The target is a fibronectin type-III domain-containing protein from Sphingobacteriaceae.

Target sequence: MKRLILLVILSSSLYSCGSAGDDPQTEPVLPPAKATLLTPAMNEACTTGTVISDSESRITLKWTASDHTDGYEVNIKNLATGSTVKQPSIKAELEIALLRNTPYSWFVVSRSLKSTDIAQSDTWKFYNAGSGVQAYAPFPAEAVTPVIGQQVAAGTVKLEWRGGDVDNDITGYDVYFGTSRTPGVLSSNLTTSSVNASTAAKTTYYWKVVSKDSRGNSSDSGVFEFSTN

Starting minibinder sequence: DEEEIEELINELVDEVDEIFDESDNFDEFAEALKEVLKEYVEDEELLEVLEKVMEEMKEEGYNKEGLYNFIMIVIPEILSQ

This is the structural model for those sequences.
């Protein structure tokens, strides 16, 4: 069975990715189409799939099958730790064991045996539910600008982030900024997702965002870094 | 068992990503990939088939990225029973 399936794949893989245009009988190679994510819904506070243990449940990720695609690569990021996993799938779905009480982001890459082009889906987020009735913390904020490791002109720098909102209940942000990896408070209880910071030339800066909700939960983005010219 | 296969897939994907990033061309990636696959595939006949496919892909003009697409698509089949 396994070897027969591999032989069928081998006969498909003999199609050349780069032969388009040299042979009048060779059809043009079309790139794979972008997948559209289906479940878990964007920003869903996902209930458990199938509970495996106190710490894990099995979640089914689903997306639309895309044209000109021979396989998918599911990219899953634990938003609490920053850890990532890639899982290949030849179907438009994947079952995977994930940590409970944990926020995740995910996207799908479409791949082809006939083309070196790829297509990447949108990135969606969900919260893998755990036990109990506690409200989920906000998704950790993500830096928008400066991007991590960016060099920017000195002076007034706009710090901009994107907050995650499971229940539309983020009430504010605390922003930390400085030259220490444990930066001090720049602004508290912001209702906007940006703030200006003053910078000196040729300096490395660290900043982070703490998202707060109406129930007293919070999430820490982790520390972002940029430097000035 | 399913979790063990998932872990093996993750480990192989991580090693493939590492050698892909370290290699400059098809030949370097293919040689490194052959060595990595020996760690995960006990069936010598399957290894020989995979090596033949890689040589045919080279002859057909695939680049490093084409080989990466191939291996990423077939990993689940290689590691499943």
């Amino acid at each position: 069975m396994k070897r027969l399936i591999l032989l069928v794949i081998l006969s498909s893989s003999l199609y050349s990715c780069g032969s388009a245009g040299d042979d009048p009988q060779t059809e043009p190679v079309l790139p794979p189409a972008k997948a559209t994510l289906l479940t878990p819904a964007m920003n869903e506070a996902c209930t458990t799939g199938t509970v495996i243990s106190d710490s894990e449940s099995r979640i089914t990720l689903k997306w639309t099958a895309s044209d000109h695609t021979d396989g998918y690569e599911v990219n899953i990021k634990n938003l609490a730790t920053g850890s990532t996993v890639k899982q290949p799938s030849i179907k438009a779905e994947l079952e995977i064991a994930l940590l409970r009480n944990t926020p995740y982001s995910w996207f799908v890459v479409s791949r082809s045996l006939k083309s070196t082009d790829i297509a990447q889906s949108d990135t969606w987020k969900f919260y893998n539910a755990g036990s109990g009735v506690q409200a989920y913390a906000p998704f950790p904020a993500e830096a928008v600008t400066p991007v991590i490791g960016q060099q920017v002109a000195a002076g007034t720098v706009k710090l901009e982030w994107r907050g995650g909102d499971v229940d539309n209940d983020i009430t504010g942000y605390d922003v930390y900024f400085g030259t220490s990896r444990t930066p001090g408070v720049l602004s508290s209880n912001l209702t906007t997702s940006s703030v200006n910071a003053s910078t000196a030339a040729k300096t490395t800066y660290y900043w982070k965002v703490v998202s707060k909700d109406s129930r007293g939960n919070s999430s820490d983005s982790g520390v972002f870094e940029f430097s000035t010219n | 068992d399913e979790e063990e296969i998932e872990e093996l897939i993750n480990e192989l994907v991580d090693e493939v990503d590492e050698i892909f990033d370290e290699s400059d061309n098809f030949d370097e990636f293919a040689e490194a990939l052959k060595e990595v696959l020996k760690e995960y595939v006990e069936d010598e006949e399957l290894l020989e088939v995979l090596e033949k496919v890689m040589e045919e892909m080279k002859e057909e003009g695939y680049n490093k990225e084409g080989l990466y697409n191939f291996i990423m698509i077939v990993i689940p089949e290689i590691l499943s029973q």

All structures here are computer models, and the effects on binding are predicted from them rather than measured.

## Design 1: positions 45 and 50

In p.Glu45Asp + p.Leu50Lys, the original glutamate forms a salt bridge with target Arg3, and the leucine rests against target Leu6. If these swaps are introduced, binding is predicted to weaken greatly. The variant cannot be placed reliably on the target. A shorter acid or a charge beside Leu6 could be responsible, and the starting sequence remains the working design.

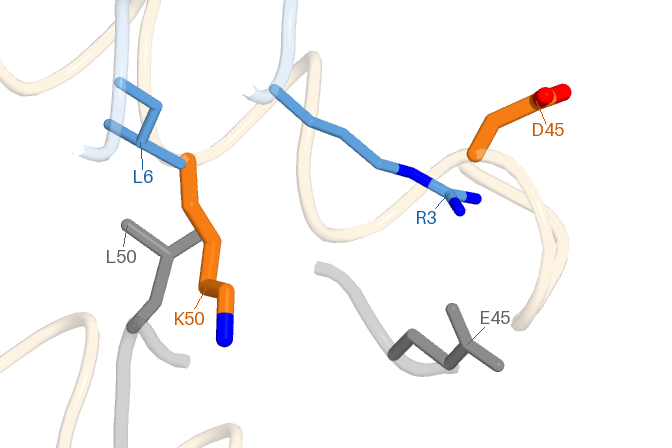
The p.Glu45Asp + p.Leu50Lys variant laid onto the earlier pose, with old side chains gray, new ones orange, and target Arg3 and Leu6 blue. Dashes in these pictures mark polar contacts in a single prediction; some don't hold up in repeat predictions, and the text doesn't count them.

## Design 2: position 2

The swap p.Glu2Lys reverses a charge that pairs with target Arg58. Assessed against the target, the variant shows a predicted gain in affinity and becomes the working design. Binder Lys2 lies against Arg58 despite their like charges, but also reaches target Glu95, and this new salt bridge may outweigh the repulsion.

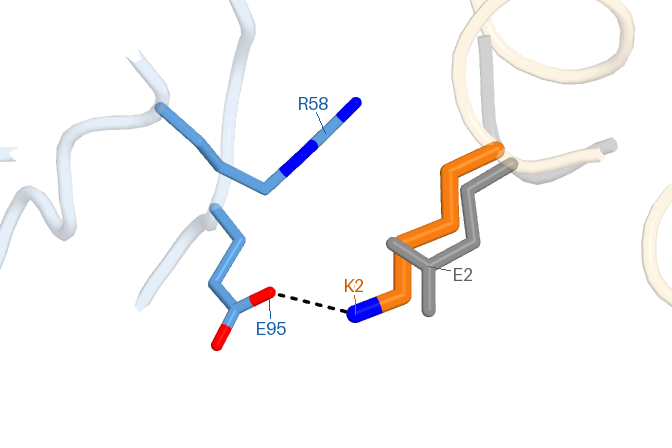
The p.Glu2Lys swap with target Arg58 and Glu95.

## Design 3: position 9

In p.Ile9Thr, the outgoing isoleucine of the first helix touches target Gln87 and Pro88. The swap is likely an improvement in modelled binding and is carried forward. The smaller, more polar threonine touches the same residues, so the contacts do not explain the gain.

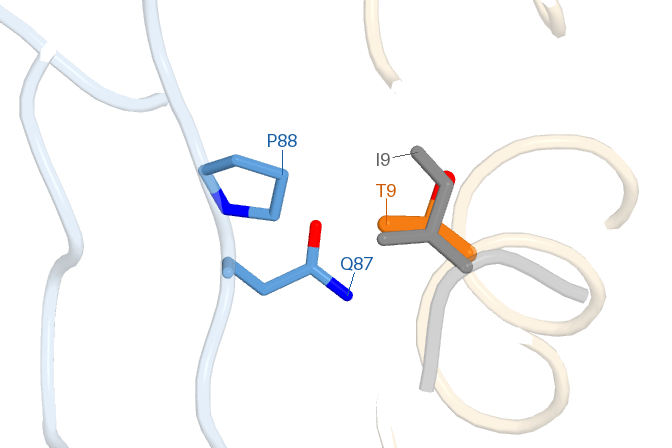
The p.Ile9Thr swap beside target Gln87 and Pro88.

## Design 4: positions 68 and 72

The pair p.Tyr68His + p.Met72Trp alters the fourth helix, where the tyrosine hydrogen-bonds to target Lys86 and touches Arg111, and the methionine meets target Glu73. By prediction, it probably improves binding, and both swaps are kept. Binder His68 only grazes Arg111, whereas Trp72 spreads across target Glu73, Lys86, Gln87, Pro88 and Arg111. Binder Asp14 also gains a salt bridge to Lys86. The broad indole ring plausibly suits this surface, although neither swap is tested alone.

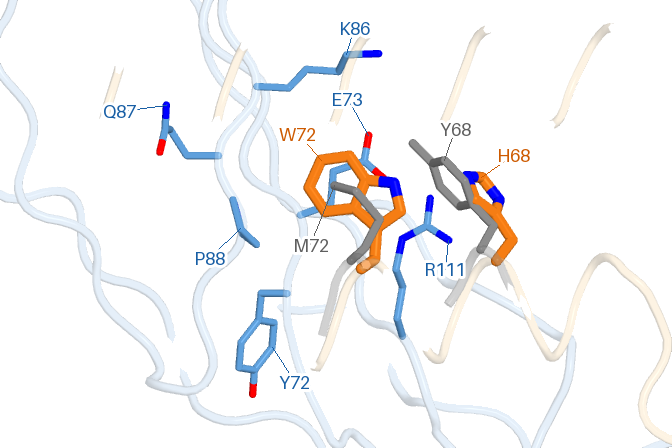
The p.Tyr68His + p.Met72Trp pair with target Glu73, Lys86, Pro88 and Arg111.

## Design 5: positions 3 and 14

In p.Glu3Arg + p.Asp14Tyr, the original acids pair with target Arg58 and Lys86, respectively. The variant is expected to bind much more weakly than the working design. Binder Arg3 pairs with target Glu56 instead, while the tyrosine hydrogen-bonds to target Thr84 and leans on Lys86. These contacts apparently fail to replace the two original salt bridges.

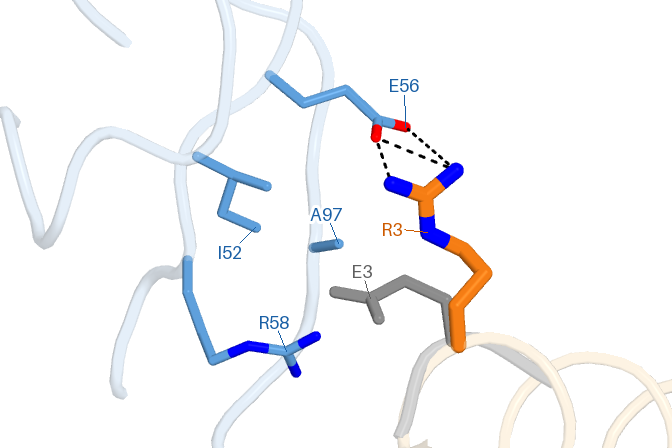
The p.Glu3Arg swap with target Ile52, Glu56, Arg58 and Ala97.

## Design 6: positions 61 and 70

The pair p.Gly61Tyr + p.Phe70Leu replaces a loop glycine that skims target Ala20 to Asp22 and a phenylalanine lying against target Leu10 and Leu113. If both swaps are made, predicted binding falls steeply. The binder shifts, with the tyrosine along target Lys114 to Thr116 and the leucine scarcely reaching Leu113. Lost loop flexibility, lost aromatic packing or both may be to blame.

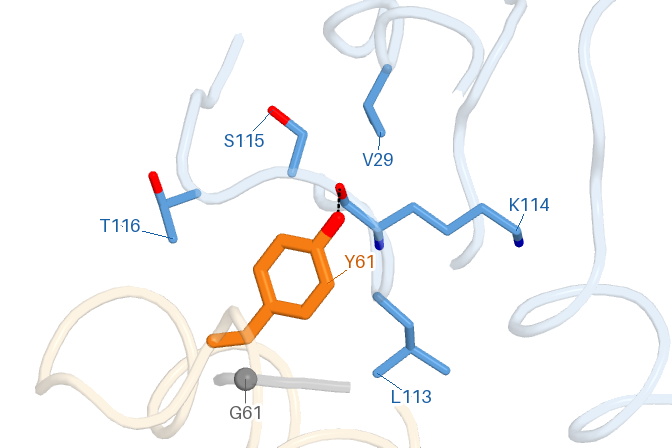
The p.Gly61Tyr swap near target Lys114, Ser115 and Thr116, with the old binder laid onto the new pose.

## Design 7: positions 10 and 45

In p.Asn10Asp + p.Glu45Arg, the asparagine touches target Val85 and hydrogen-bonds to the Lys86 backbone, while the glutamate pairs with target Arg3. The variant registers a large computed loss in affinity. The new aspartate bonds to target Gln87, the arginine finds no stable partner, and binder Asp14 loses its salt bridge. Both designs that alter Glu45 fare badly, hinting that its pairing matters, but neither isolates it.

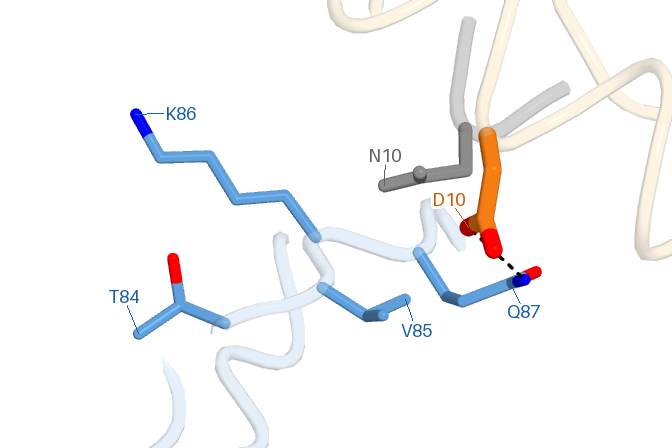
The p.Asn10Asp swap alongside target Thr84 to Gln87.

## Design 8: position 13

The swap p.Val13Met replaces a valine seated against target Lys86 and Pro88. It is likely a setback for predicted binding. Although longer, methionine hardly touches either residue, which suggests that a compact, branched side chain fits better.

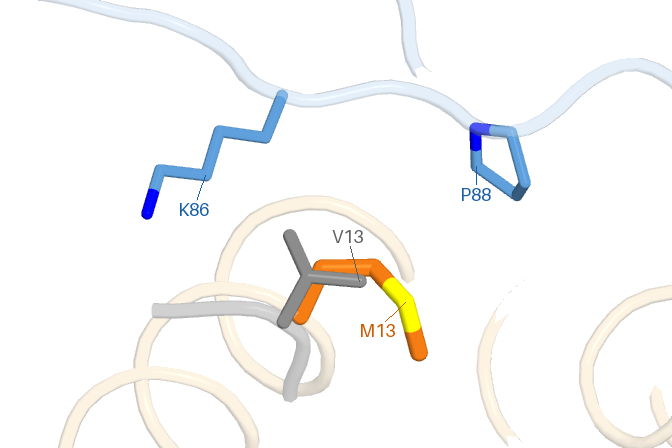
The p.Val13Met swap with target Lys86 and Pro88.

## Design 9: position 70

In p.Phe70His, the original ring contacts target Leu10 and Leu113. The swap probably impairs binding, by a large predicted margin. Histidine still touches Leu113 but hydrogen-bonds to target Ser12 in a shifted pose. A polar ring seems a poor partner for two leucines, and the earlier leucine variant is consistent with a need for size as well.

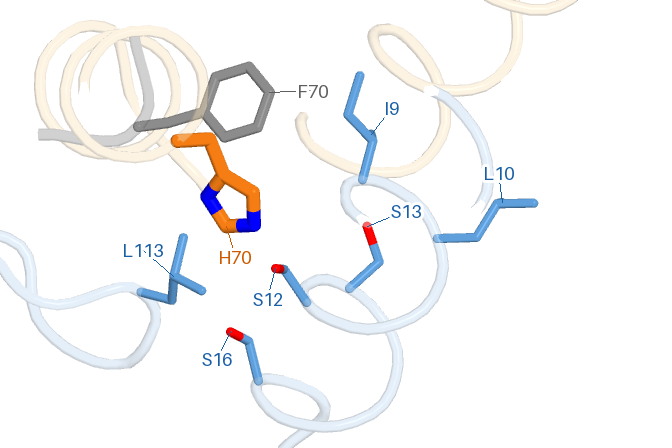
The p.Phe70His swap with target Leu10, Ser12 and Leu113.

## Design 10: position 62

The swap p.Tyr62Ile removes a loop tyrosine that touches target Leu14 and hydrogen-bonds to the Leu113 backbone. The variant is expected to bind on par with the working design, which is retained. Isoleucine merely brushes Leu14, so the tyrosine's contacts appear dispensable.

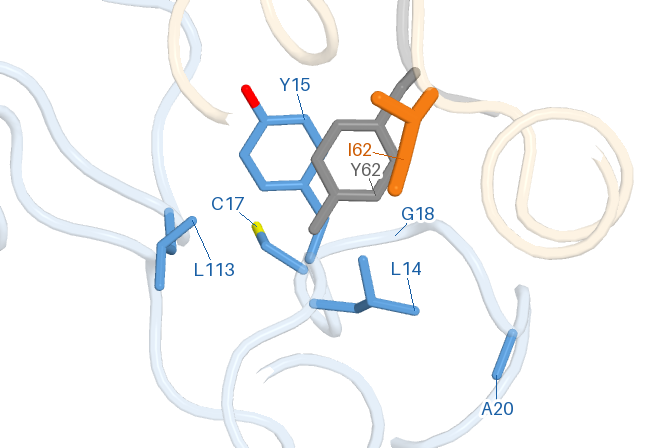
The p.Tyr62Ile swap near target Leu14 and Leu113.

## Design 11: positions 69 and 77

In p.Asn69Tyr + p.Glu77Lys, the asparagine hydrogen-bonds to target Arg111 and the backbones of Ser112 and Ser115, while the glutamate touches target Leu6. If these swaps enter the binder, binding is predicted to weaken sharply. No reliable pose emerges. Tyrosine may be too bulky for the asparagine's site, though the charge reversal could contribute.

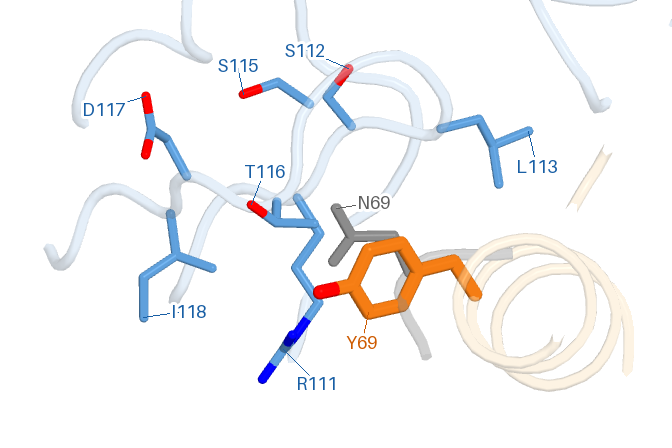
The p.Asn69Tyr swap with target Arg111, Ser112 and Ser115.

## Design 12: position 69

The single swap p.Asn69Leu replaces the same hydrogen-bonding asparagine. Against the target, this variant shows a large predicted loss in affinity. Its placement is again uncertain. Leucine is similar in size but its side chain cannot form hydrogen bonds, suggesting that the amide anchors the binder to this stretch of the target.

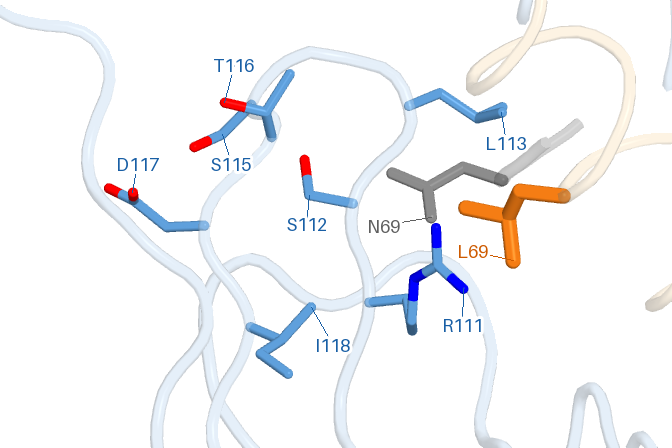
The p.Asn69Leu swap with target Arg111, Ser112 and Ser115.

## Design 13: positions 62 and 81

The pair p.Tyr62Lys + p.Gln81Asn replaces the tyrosine contacting target Leu14 and Leu113, and the terminal glutamine touching target Lys2. It is likely a wash for modelled binding and is not kept. The new lysine only skims target Leu113 and Lys114, and the asparagine has no lasting contact, so both positions seem peripheral.

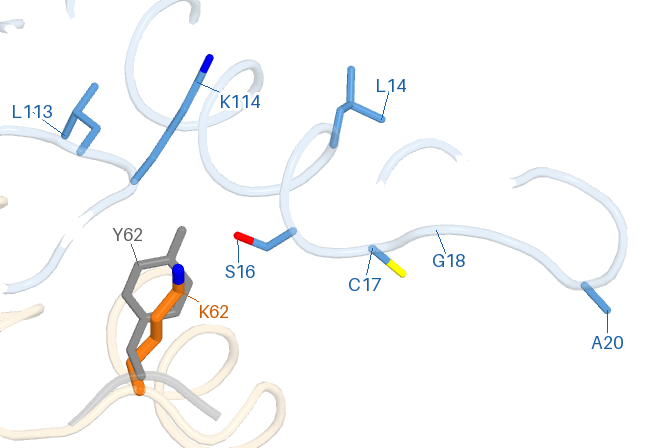
The p.Tyr62Lys swap near target Leu14, Leu113 and Lys114.

## Design 14: position 61

The swap p.Gly61Ala adds a methyl group to the glycine bordering target Ala20 to Asp22. According to the prediction, it probably impairs binding severely. Alanine makes no steady contact, the pose moves, and binder Lys2 loses target Glu95. Together with the tyrosine variant, this suggests that the loop needs a backbone shape that glycine adopts most easily.

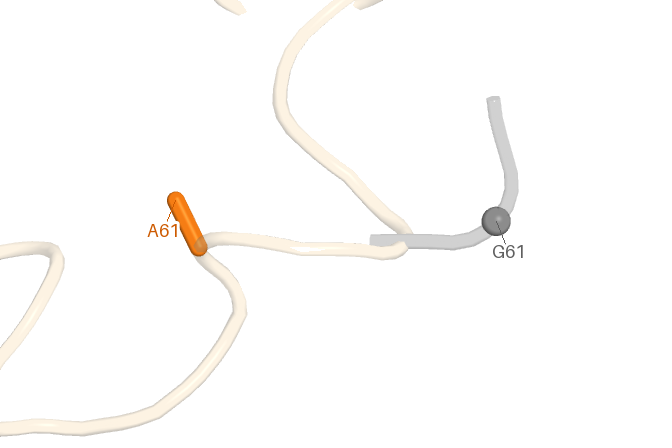
The p.Gly61Ala swap, with the old binder laid onto the new pose and no target residue near enough to draw.

## Design 15: positions 6 and 81

In p.Glu6Gly + p.Gln81Arg, the glutamate pairs with target Arg58, rests on Ile96 and hydrogen-bonds with Gln87 and Ala97, while the glutamine touches target Lys2. The variant is expected to bind far more weakly than the working design. Glycine barely reaches target Lys86 to Pro88, and the arginine meets target Met1. Since position 81 tolerates an earlier change, the likelier cause is glycine, which removes packing and can destabilize a helix.

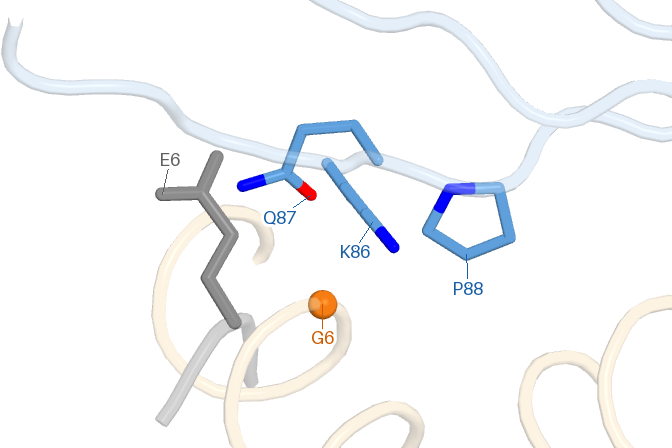
The p.Glu6Gly swap near target Lys86 to Pro88, with the old binder laid onto the new pose.

## Design 16: position 57

The swap p.Met57Ile replaces a third-helix methionine in faint contact with target Leu14. If it is introduced, predicted binding weakens greatly. Isoleucine holds no target contact, and the binder shifts, separating its Lys2 from target Glu95. The small contact lost at position 57 hardly explains this, but a β-branched residue may disturb the binder's own packing.

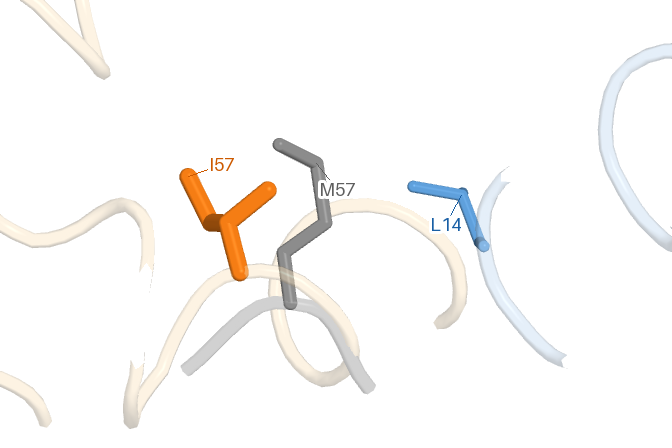
The p.Met57Ile swap beside target Leu14.

## Design 17: position 6

The swap p.Glu6Gln neutralizes the glutamate contacting target Arg58, Gln87, Ile96 and Ala97. The variant shows essentially no change in computed affinity and is not adopted. Glutamine loses the salt bridge but keeps the packing and hydrogen bonds. Set beside the glycine variant, this suggests that those contacts matter more than charge.

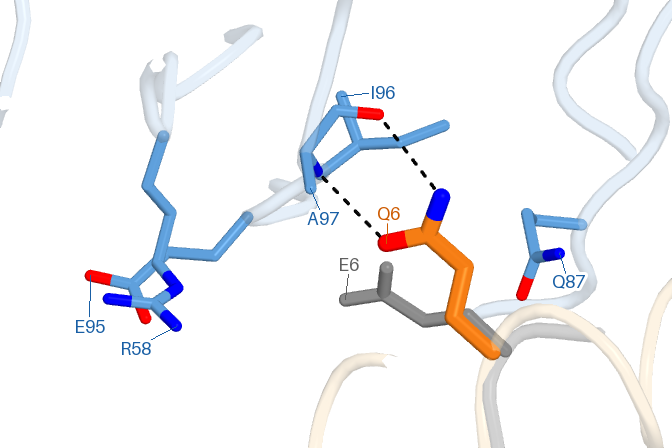
The p.Glu6Gln swap with target Arg58, Gln87, Ile96 and Ala97.

## What the predictions favor

The best design is Design 4, which carries p.Glu2Lys + p.Ile9Thr + p.Tyr68His + p.Met72Trp. Its interface is modelled confidently, and its predicted binding is far better than that of the start.

Final sequence: DKEEIEELTNELVDEVDEIFDESDNFDEFAEALKEVLKEYVEDEELLEVLEKVMEEMKEEGYNKEGLHNFIWIVIPEILSQ

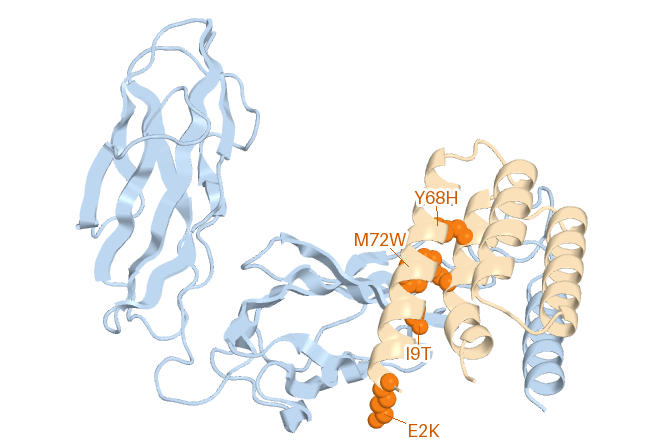
The final complex, with the target pale blue, the binder pale orange and the changed side chains as orange spheres.

The predictions favor an interface carried mainly by the binder's first and fourth helices. In the first, they favor a lysine at position 2 within reach of target Glu95, glutamate or glutamine at 6, and compact residues at 9 and 13 against target Pro88. Acids at 3 and 14, facing target Arg58 and Lys86, also seem useful, though they are tested only together. In the fourth, they favor a hydrogen-bonding amide at 69, a nonpolar aromatic ring at 70 against target Leu10 and Leu113, and a broad tryptophan at 72, tested only alongside histidine at 68.

Binder positions 62 and 81 appear to allow some variation. The predictions argue against making position 69 hydrophobic, making 70 polar, lengthening 13 and, less certainly, replacing binder Glu45 or cutting position 6 down to glycine. They also favor preserving binder Gly61 and Met57, which scarcely touch the target but may hold the binder in the shape that fits it.